The target is a NIPSNAP domain-containing protein from Paenibacillus solanacearum, possibly just one domain of it: MCIVFVEYKIGAEHREAYVSWMRGMQAAHPQMEWYEGTEQPGLFVEIWHGLRGEPYRAMQAARRGEEVRQPEWQGWDAMVPWVPGGKDKIHIWQFEKVK
The starting binder is an antibody Fv, heavy and light chains, with residues counted straight along each chain: VH: EVQLQESGPSLVKPSQTLSLTCSVTGDSVTSHMKSWIRKFPGNKLEYMGYIWKDGDIYYHPSLKSRISITRDTSKNQYYLQLNSVTTEDTATYYCASKLGLVWGAGTTVTVSS VL: DIVLTQSPATLSVTPGDSVSLSCRASQSVKYLLHWYQQKSHESPRLLIKYIAVRESGIPSRFSGSGSGTDFTLSINSVETEDFGMYFCQQSRSNPYTFGGGTKLEIK

Folding the sequences together gives this model.
């Protein structure tokens, strides 16, 4: 049982574009939960359930701007220009459930 | 800046083989997906096939028996070969990269006797 | 093959008008739907990728929306440089396919 945690800020001037885009991405990936900080507007968190192995590596590669063949992971680098500090400020960690 | 330029004949006779070259500058021919796309008279666009950076190739099923896409890393080029052409292959041929972000200028090929 | 049907085939407008161009897919392409512009004697130019993401350098008057099978390209306040052909394209399934295009022309 694992989750992948993704955290980043979205520039205020890009919020409308980001939200519109992410609604489409979330609809295509129902295993992902999407949150915004209640006291930090523009701070977003994604929680991916069960993302491991090759799908996890493909998602990481896509966020960093590498071309990925898998259709479900294409286009995730579209958010990079909206993140202050660029791709290095998209933080991605995988966690295993403690038993 | 990535640039793509097609070269090859503008006239090919029916039953012959159409051979086109795409020269790549500003990027490696192996750095991103490379494709051939054609536009028929009447504005219909068709992906003919694509070669992924790892060398895996996909061909449009209607062309699979007569199409070949190859690349040459030493020349930084990739190629289209279309065998047994007919007048229905008359089109403007484009090379393209980065999933359609970058296109060549296009080259018009007429198949006529 | 996934068939993309664009409507209308031709859209005649005056500069300053706002317009919407439709693309309908024969089966779901999820978010893998893209829009291109092609002007006379030019190569296609990617405008919008993944439904709604404008490519770098594309004016904000262009926007995309939709999901699954029904997609729209909107142009708010058309400018004279916008006239030409518009194509949608899907990358969900091999072979990648284009729509038949919409011609945007001056009224």
């Amino acid at each position: 049982m694992c989750i992948v945690f993704v955290e980043y800020k979205i520039g205020a001037e890009h919020r409308e574009a980001y939200v519109s885009w992410m609604r489409g991405m979330q609809a295509a990936h129902p295993q992902m939960e999407w949150y915004e900080g209640t006291e930090q507007p523009g701070l977003f968190v994604e929680i991916w359930h069960g993302l491991r192995g090759e799908p996890y590596r493909a998602m990481q590669a896509a966020r960093r701007g590498e071309e990925v063949r898998q259709p479900e992971w294409q286009g995730w680098d579209a958010m990079v220009p909206w993140v202050p500090g660029g791709k290095d400020k998209i933080h991605i960690w995988q966690f295993e459930k403690v038993k | 800046e990535v640039q793509l330029q097609e070269s090859g004949p503008s006239l090919v006779k029916p039953s012959q083989t159409l051979s086109l070259t795409c020269s790549v500058t500003g990027d490696s021919v192996t750095s991103h997906m490379k494709s051939w796309i054609r536009k028929f008279p009447g504005n219909k666009l068709e992906y003919m096939g694509y070669i992924w950076k790892d060398g895996d190739i996909y061909y449009h099923p209607s062309l699979k028996s007569r199409i070949s896409i190859t690349r040459d890393t030493s020349k930084n080029q990739y190629y289209l070969q279309l065998n047994s052409v007919t007048t229905e292959d008359t089109a403007t041929y484009y090379c393209a990269s980065k999933l359609g972000l970058v296109w060549g200028a296009g080259t018009t090929v007429t198949v006529s006797s | 093959d996934i068939v993309l049907t664009q409507s209308p085939a031709t859209l005649s407008v005056t500069p300053g008008d706002s317009v919407s161009l439709s693309c309908r897919a024969s089966q779901s392409v999820k978010y893998l739907l893209h829009w291109y512009q092609q002007k006379s004697h030019e190569s296609p130019r990617l405008l919008i990728k993944y439904i709604a993401v404008r490519e770098s350098g594309i004016p904000s008057r262009f926007s995309g929306s939709g999901s699954g099978t029904d997609f729209t390209l909107s142009i708010n306040s058309v400018e004279t440089e916008d006239f030409g052909m518009y194509f949608c394209q899907q990358s969900r399934s091999n072979p990648y396919t284009f729509g038949g295009g919409t011609k945007l022309e001056i009224k």
Every structure and every binding effect I describe here is computed; none of it has been measured.

The first mutant carries heavy K53->R, in CDR-H2. Predicted consequence of heavy K53->R: binding about preserved. In the starting design, K53 makes no lasting contact with the target. The arginine only brushes target E66 and E67. Both side chains are long and positively charged, so the swap probably changes little that the target can feel. The starting design stays as the reference.

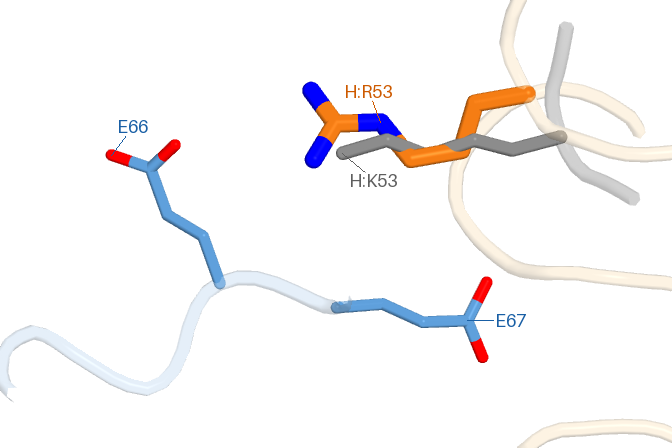
Close-up of heavy K53->R, with the old side chain in gray, the new one in orange and target residues E66 and E67 in blue. The close-ups each come from a single predicted structure, whose polar contacts are dashed; some don't hold up in repeat predictions, and the text doesn't count them.

Next comes heavy K98->N, in CDR-H3. Given heavy K98->N, the variant is expected to roughly equal the reference in binding the target. K98 grazes target E67, and the shorter, neutral asparagine loses even that. Around it, the backbone of heavy K53 gains a hydrogen bond to E67, while heavy H32 stops packing there. The lysine's contact is so slight that there is probably little to lose. The reference is unchanged.

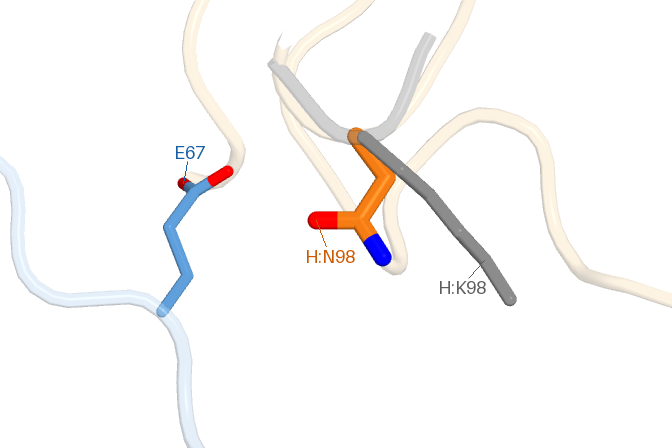
Close-up of heavy K98->N beside target residue E67.

Now we move to the light chain, with light S91->N in CDR-L3. The model's guess is that light S91->N strengthens binding. Serine already hydrogen-bonds to target Q74, in a loop, and asparagine does the same. Both are neutral and polar, so the chemistry suits Q74 either way. The listed contacts don't tell us where the gain comes from. This mutant becomes the reference, so N91 is carried forward.

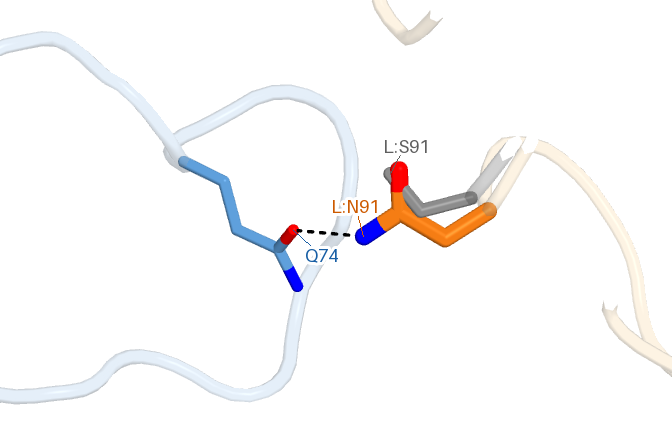
Close-up of light S91->N beside target residue Q74.

The next mutant has light L32->N, in CDR-L1. Record for light L32->N, predicted outcome: gain of affinity. Leucine packs against target P71, in a helix. Asparagine keeps that packing and adds a hydrogen bond from its side chain to the backbone of P71. Light Y31, next door, also gains a hydrogen bond to that backbone. My inference is that a polar side chain helps here because it can satisfy backbone groups that leucine can't. This is the new reference, now with N32 and N91.

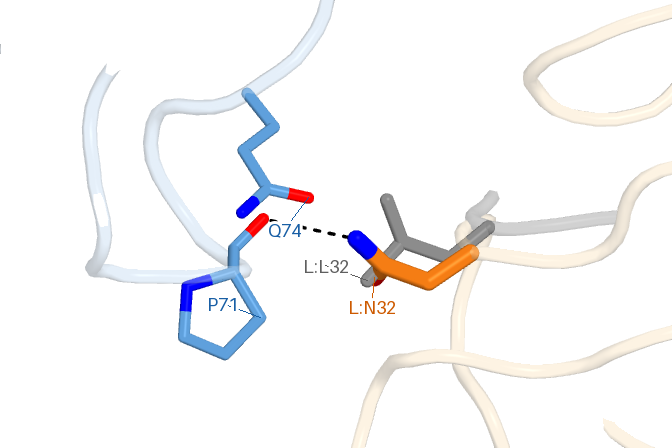
Close-up of light L32->N beside target residues P71 and Q74.

On to light R92->E, in CDR-L3. If light R92->E goes ahead, the reference is predicted to be the better binder of the target. Arginine packs on target P71 and E72; glutamate only skims P71. Heavy L99 now packs on Q74 and light Y50 hydrogen-bonds to the backbone of G75, but light N32 loses its packing on P71. The likely problem is a negative charge placed near the target's own negative E72. R92 stays.

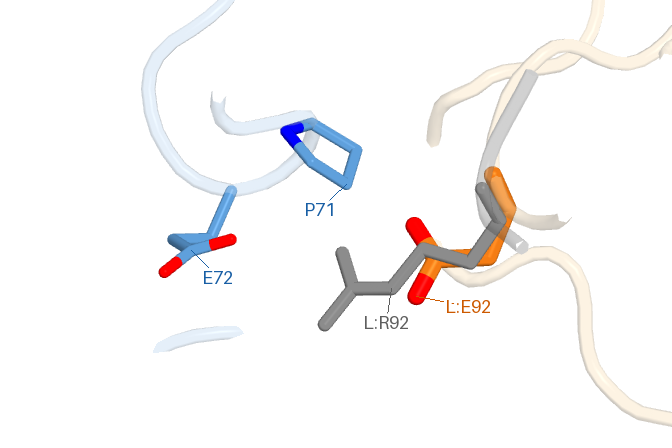
Close-up of light R92->E beside target residues P71 and E72.

We return to CDR-L1 with light N32->D. Binding outlook for light N32->D: likely strongly negative. In the reference, N32 packs on target P71 and hydrogen-bonds to its backbone. With aspartate, the model doesn't settle on a placement it trusts, so there are no new contacts to interpret. The two side chains are almost the same size, so the added negative charge is the natural suspect. The reference keeps its asparagine.

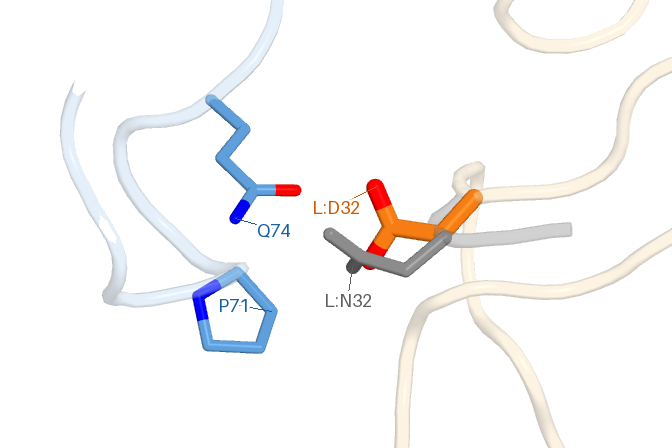
Close-up of light N32->D beside target residues P71 and Q74.

The same position again, this time light N32->Y. Predicted consequence of light N32->Y: severely weakened binding. Once more the asparagine's contacts with P71 have no reliable replacement, because the modelled placement is uncertain. Tyrosine is neutral and can form hydrogen bonds, so polarity alone doesn't seem to be enough. Its much larger ring may simply be too big for this spot. N32 remains in the reference.

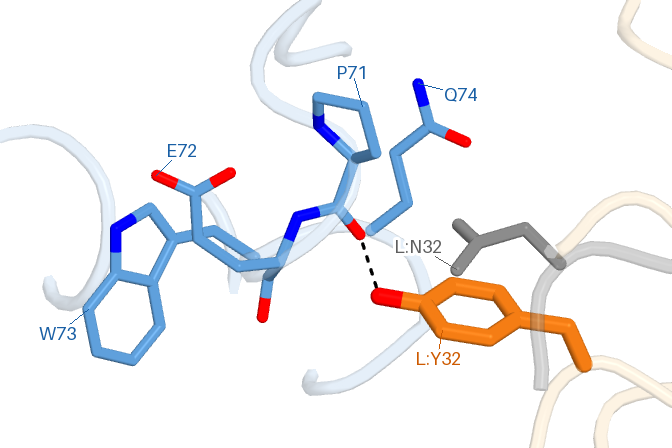
Close-up of light N32->Y beside target residues P71, E72, W73 and Q74.

Back to the heavy chain and CDR-H3, with heavy K98->R. Given heavy K98->R, the variant is expected to come out about level with the reference in binding the target. Lysine and arginine both just graze target E67, and both are positively charged, which probably explains the small effect. Heavy D54 also picks up a salt bridge with target R69, but the ranking doesn't visibly reward it. The reference stands.

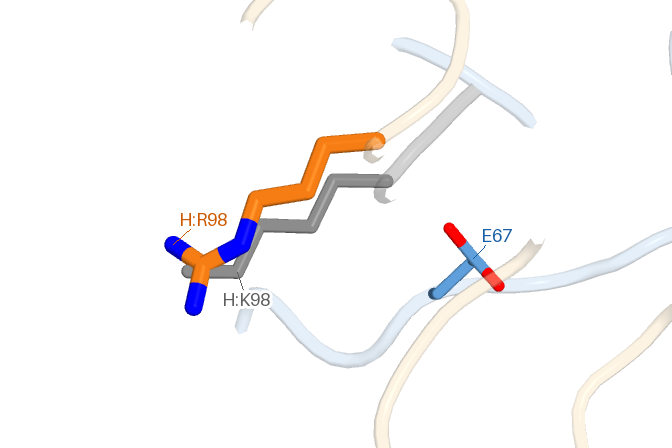
Close-up of heavy K98->R beside target residue E67.

The next mutant takes light Y31->A, in CDR-L1. The model's guess is that light Y31->A weakens binding. The tyrosine packs on target M25 and A28, and its side chain hydrogen-bonds to the backbone of P71, E72 and Q74. Alanine only lightly touches G24, M25 and A28. Heavy D54 gains a salt bridge with R69 and light V53 packs on W21, yet neither makes up the difference. Alanine has no ring and no hydroxyl, so it likely can't do either of the tyrosine's jobs. Y31 is kept.

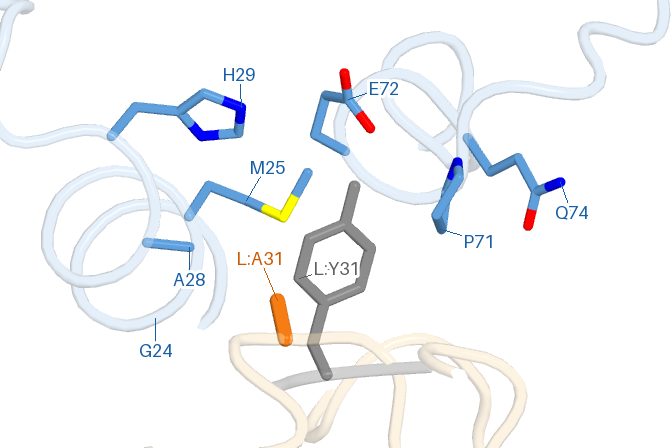
Close-up of light Y31->A beside target residues G24, M25, A28, H29, P71, E72 and Q74.

Then light V53->A, in CDR-L2. Record for light V53->A, predicted outcome: no clear change in affinity. In the reference the valine just grazes target A78. The alanine packs on W82 instead, and light Y31 adds packing on E72. Both side chains are small and nonpolar, so this part of the helical surface probably accepts either. The reference keeps valine.

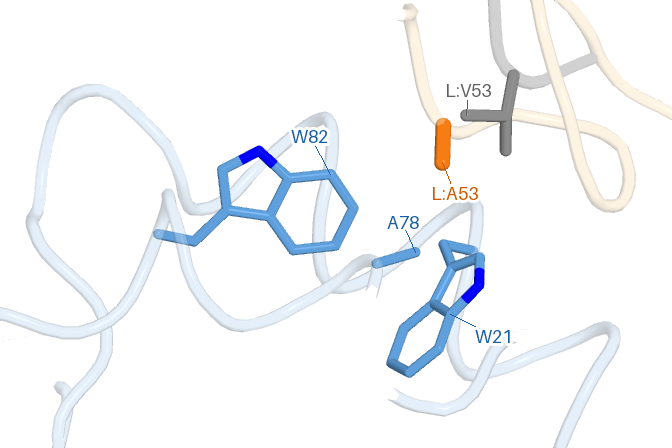
Close-up of light V53->A beside target residues W21, A78 and W82.

Position 92 comes back with light R92->K. If light R92->K goes ahead, the reference will be roughly matched as a binder of the target, by prediction. Arginine packs on P71 and E72; lysine only skims P71. So most of the listed contact goes, and the ranking hardly moves. Lysine keeps the positive charge, which may be what matters beside E72, and that agrees with the poorer showing of glutamate here. No change to the reference.

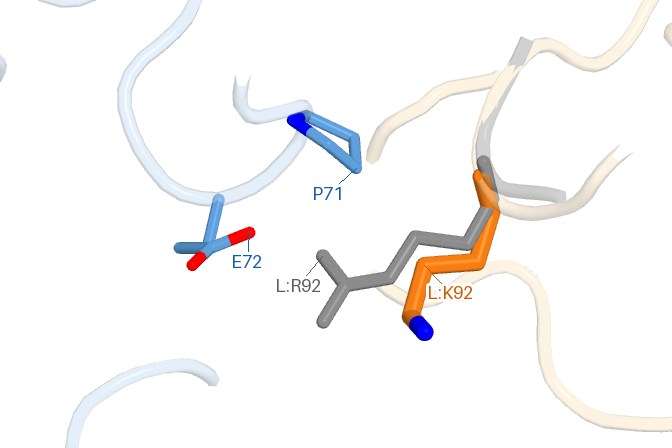
Close-up of light R92->K beside target residues P71 and E72.

Now heavy D56->K, in CDR-H2. Binding outlook for heavy D56->K: likely neutral. The aspartate packs on target R69 and forms a salt bridge with it. Lysine still packs there, but puts like charge against like. That ought to hurt. However, heavy D54 gains a salt bridge with the same arginine, and heavy W52 packs on E67, so perhaps these neighbors compensate. The reference is unchanged.

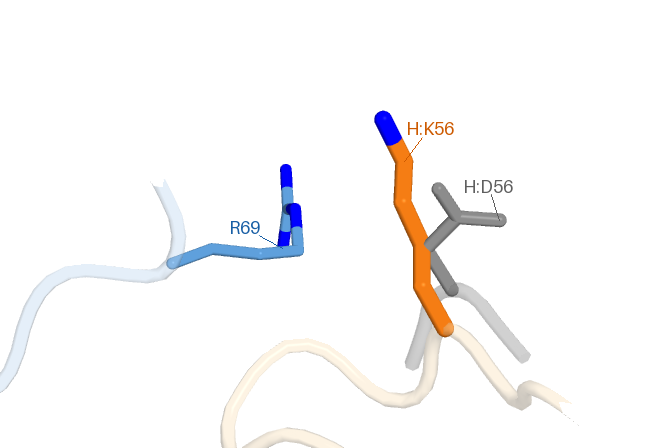
Close-up of heavy D56->K beside target residue R69.

In CDR-H1, the mutation is heavy H32->R. Predicted consequence of heavy H32->R: binding about preserved. Histidine packs on target E67. Arginine packs there too, and its side chain hydrogen-bonds to the backbone of G65, while heavy L99 starts packing on Q74. Positive arginine suits negative E67 on paper, but the contacts don't explain why these additions bring no clear gain. The histidine stays.

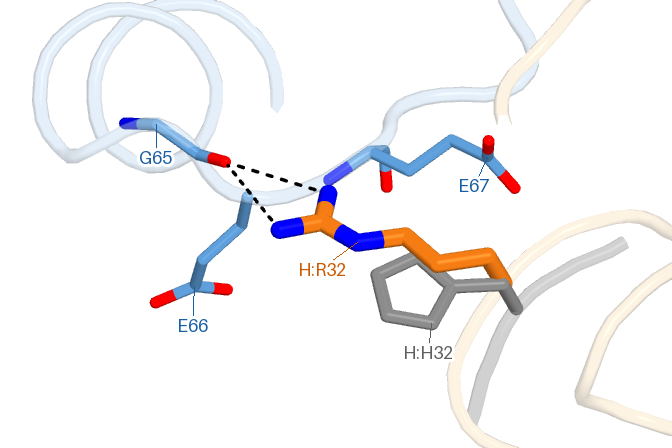
Close-up of heavy H32->R beside target residues G65, E66 and E67.

Next is light Y50->L, in CDR-L2. Given light Y50->L, the variant is expected to fall short of the reference in binding the target. Tyrosine packs on the loop residues Q74 and G75; leucine keeps only Q74. Light Y31 also loses its hydrogen bond to the P71 backbone, while heavy D54 gains a salt bridge with R69. Leucine is greasy enough to pack, but it lacks the aromatic ring and hydroxyl, and that's the likely cost. Y50 is retained.

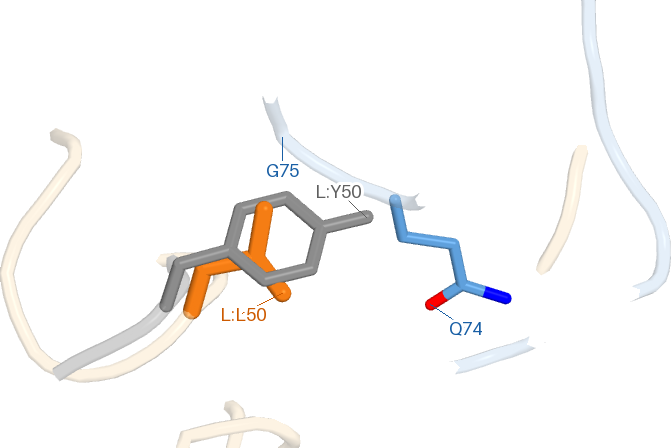
Close-up of light Y50->L beside target residues Q74 and G75.

Position 32 once more, with light N32->M. The model's guess is that light N32->M weakens binding badly. Methionine packs on both P71 and Q74, so it isn't short of contact. What disappears is the asparagine's hydrogen bond to the P71 backbone, along with the one from light Y31. Heavy D54 gains a salt bridge with R69 and light Y50 a hydrogen bond to the G75 backbone, to no avail. A nonpolar side chain probably can't replace the amide. N32 holds its place.

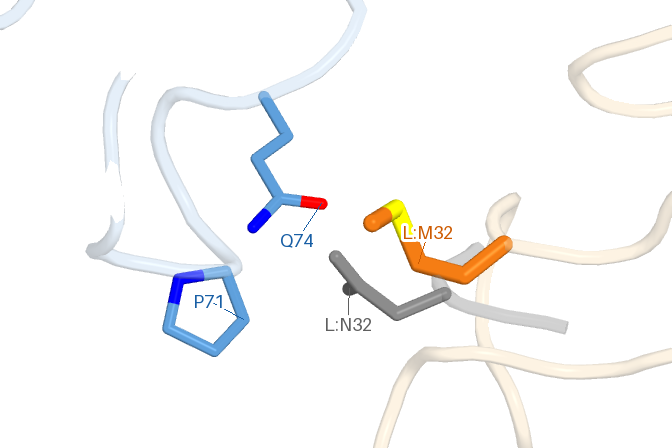
Close-up of light N32->M beside target residues P71 and Q74.

Over to CDR-H2 for heavy D54->P. Record for heavy D54->P, predicted outcome: loss of affinity. The aspartate only grazes target R69 in the reference, and proline makes no lasting contact. Heavy Y50 gains a hydrogen bond to R69, and heavy W52 both packs on and hydrogen-bonds to E67. Even so, the mutant ranks lower. Losing a negative charge near R69 may contribute, but the contacts leave the cause open. The reference keeps D54.

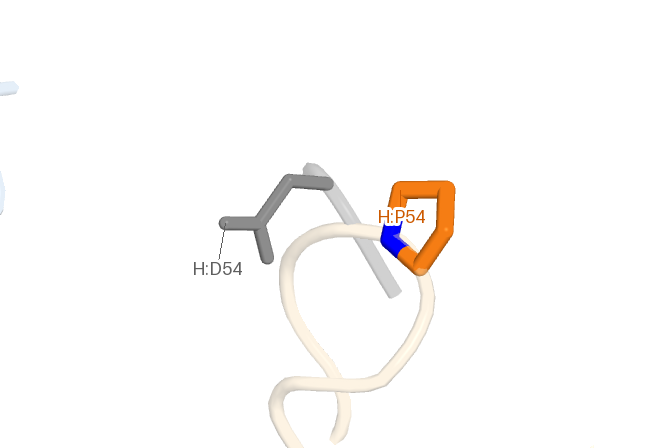
Close-up of heavy D54->P, with the old binder laid onto the new pose and no target residue close enough to be drawn.

Its neighbor is next, heavy W52->D. If heavy W52->D goes ahead, the reference is predicted to remain the better binder of the target. Tryptophan packs on R69. Aspartate forms a salt bridge with R69 instead, and heavy D54 forms one too, while light N32 loses its packing on P71. So two salt bridges don't offset the change. The likeliest loss is the tryptophan's broad aromatic surface. W52 stays.

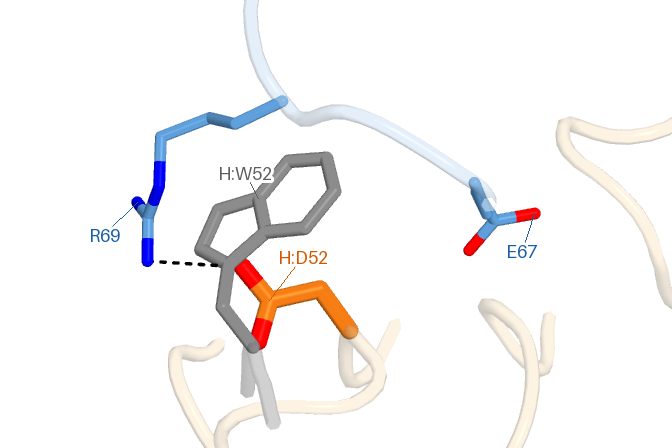
Close-up of heavy W52->D beside target residues E67 and R69.

In CDR-L2, we have light A52->V. Binding outlook for light A52->V: likely positive. Alanine makes no lasting contact, whereas valine packs on target W21, and light V53 now packs there too. Heavy L99 packs on Q74 and light Y50 hydrogen-bonds to the G75 backbone, though light N32 gives up its packing on P71. The larger nonpolar side chain probably suits the tryptophan. This mutant becomes the reference.

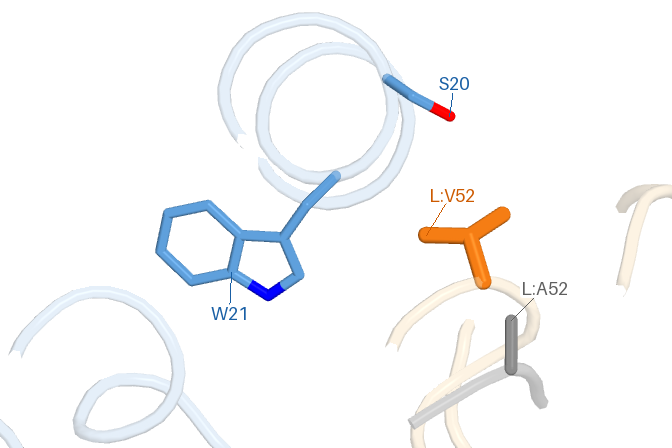
Close-up of light A52->V beside target residues S20 and W21.

That is also the overall best: the starting design plus light L32->N, A52->V and S91->N, predicted to bind far better than the start.
The final design, heavy and light chains: VH: EVQLQESGPSLVKPSQTLSLTCSVTGDSVTSHMKSWIRKFPGNKLEYMGYIWKDGDIYYHPSLKSRISITRDTSKNQYYLQLNSVTTEDTATYYCASKLGLVWGAGTTVTVSS VL: DIVLTQSPATLSVTPGDSVSLSCRASQSVKYNLHWYQQKSHESPRLLIKYIVVRESGIPSRFSGSGSGTDFTLSINSVETEDFGMYFCQQNRSNPYTFGGGTKLEIK

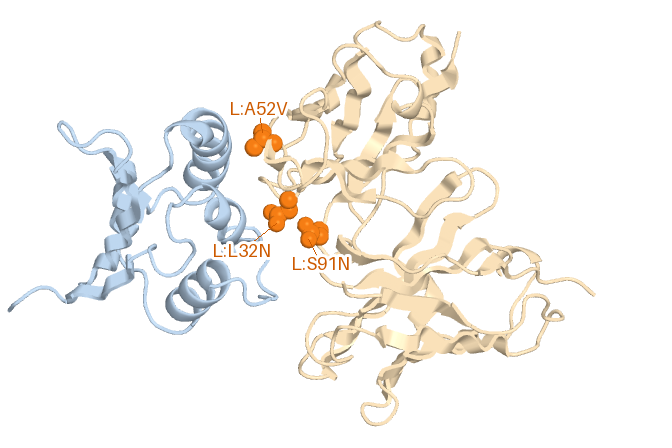
The whole final complex, with the target in pale blue, the binder in pale orange and the side chains that differ from the start as orange spheres.

So what does this target want from a binder? The predictions favor a light chain that does most of the discriminating. Position 32, against P71, is the strictest: it wants a compact, neutral, polar side chain, and asparagine beats leucine, while aspartate, tyrosine and methionine all fall far behind. Positions 31 and 50 want tyrosine, for packing plus hydrogen bonds around P71 to G75. Position 91 favors asparagine over serine near Q74, for reasons the contacts don't show. Position 92 accepts arginine or lysine, but avoid an acid beside E72. Position 52 rewards a modest nonpolar side chain against W21, and position 53 takes valine or alanine.

On the heavy chain, keep tryptophan at 52 and avoid proline at 54, where aspartate can pair with R69. Positions 32, 53, 56 and 98 tolerate the changes tried, so they look like poor places to seek large gains. And take one caution from the whole series: an extra salt bridge to R69 turns up in several mutants that rank no better, or worse. Counting contacts isn't enough; the predictions favor the right side chain in the right place.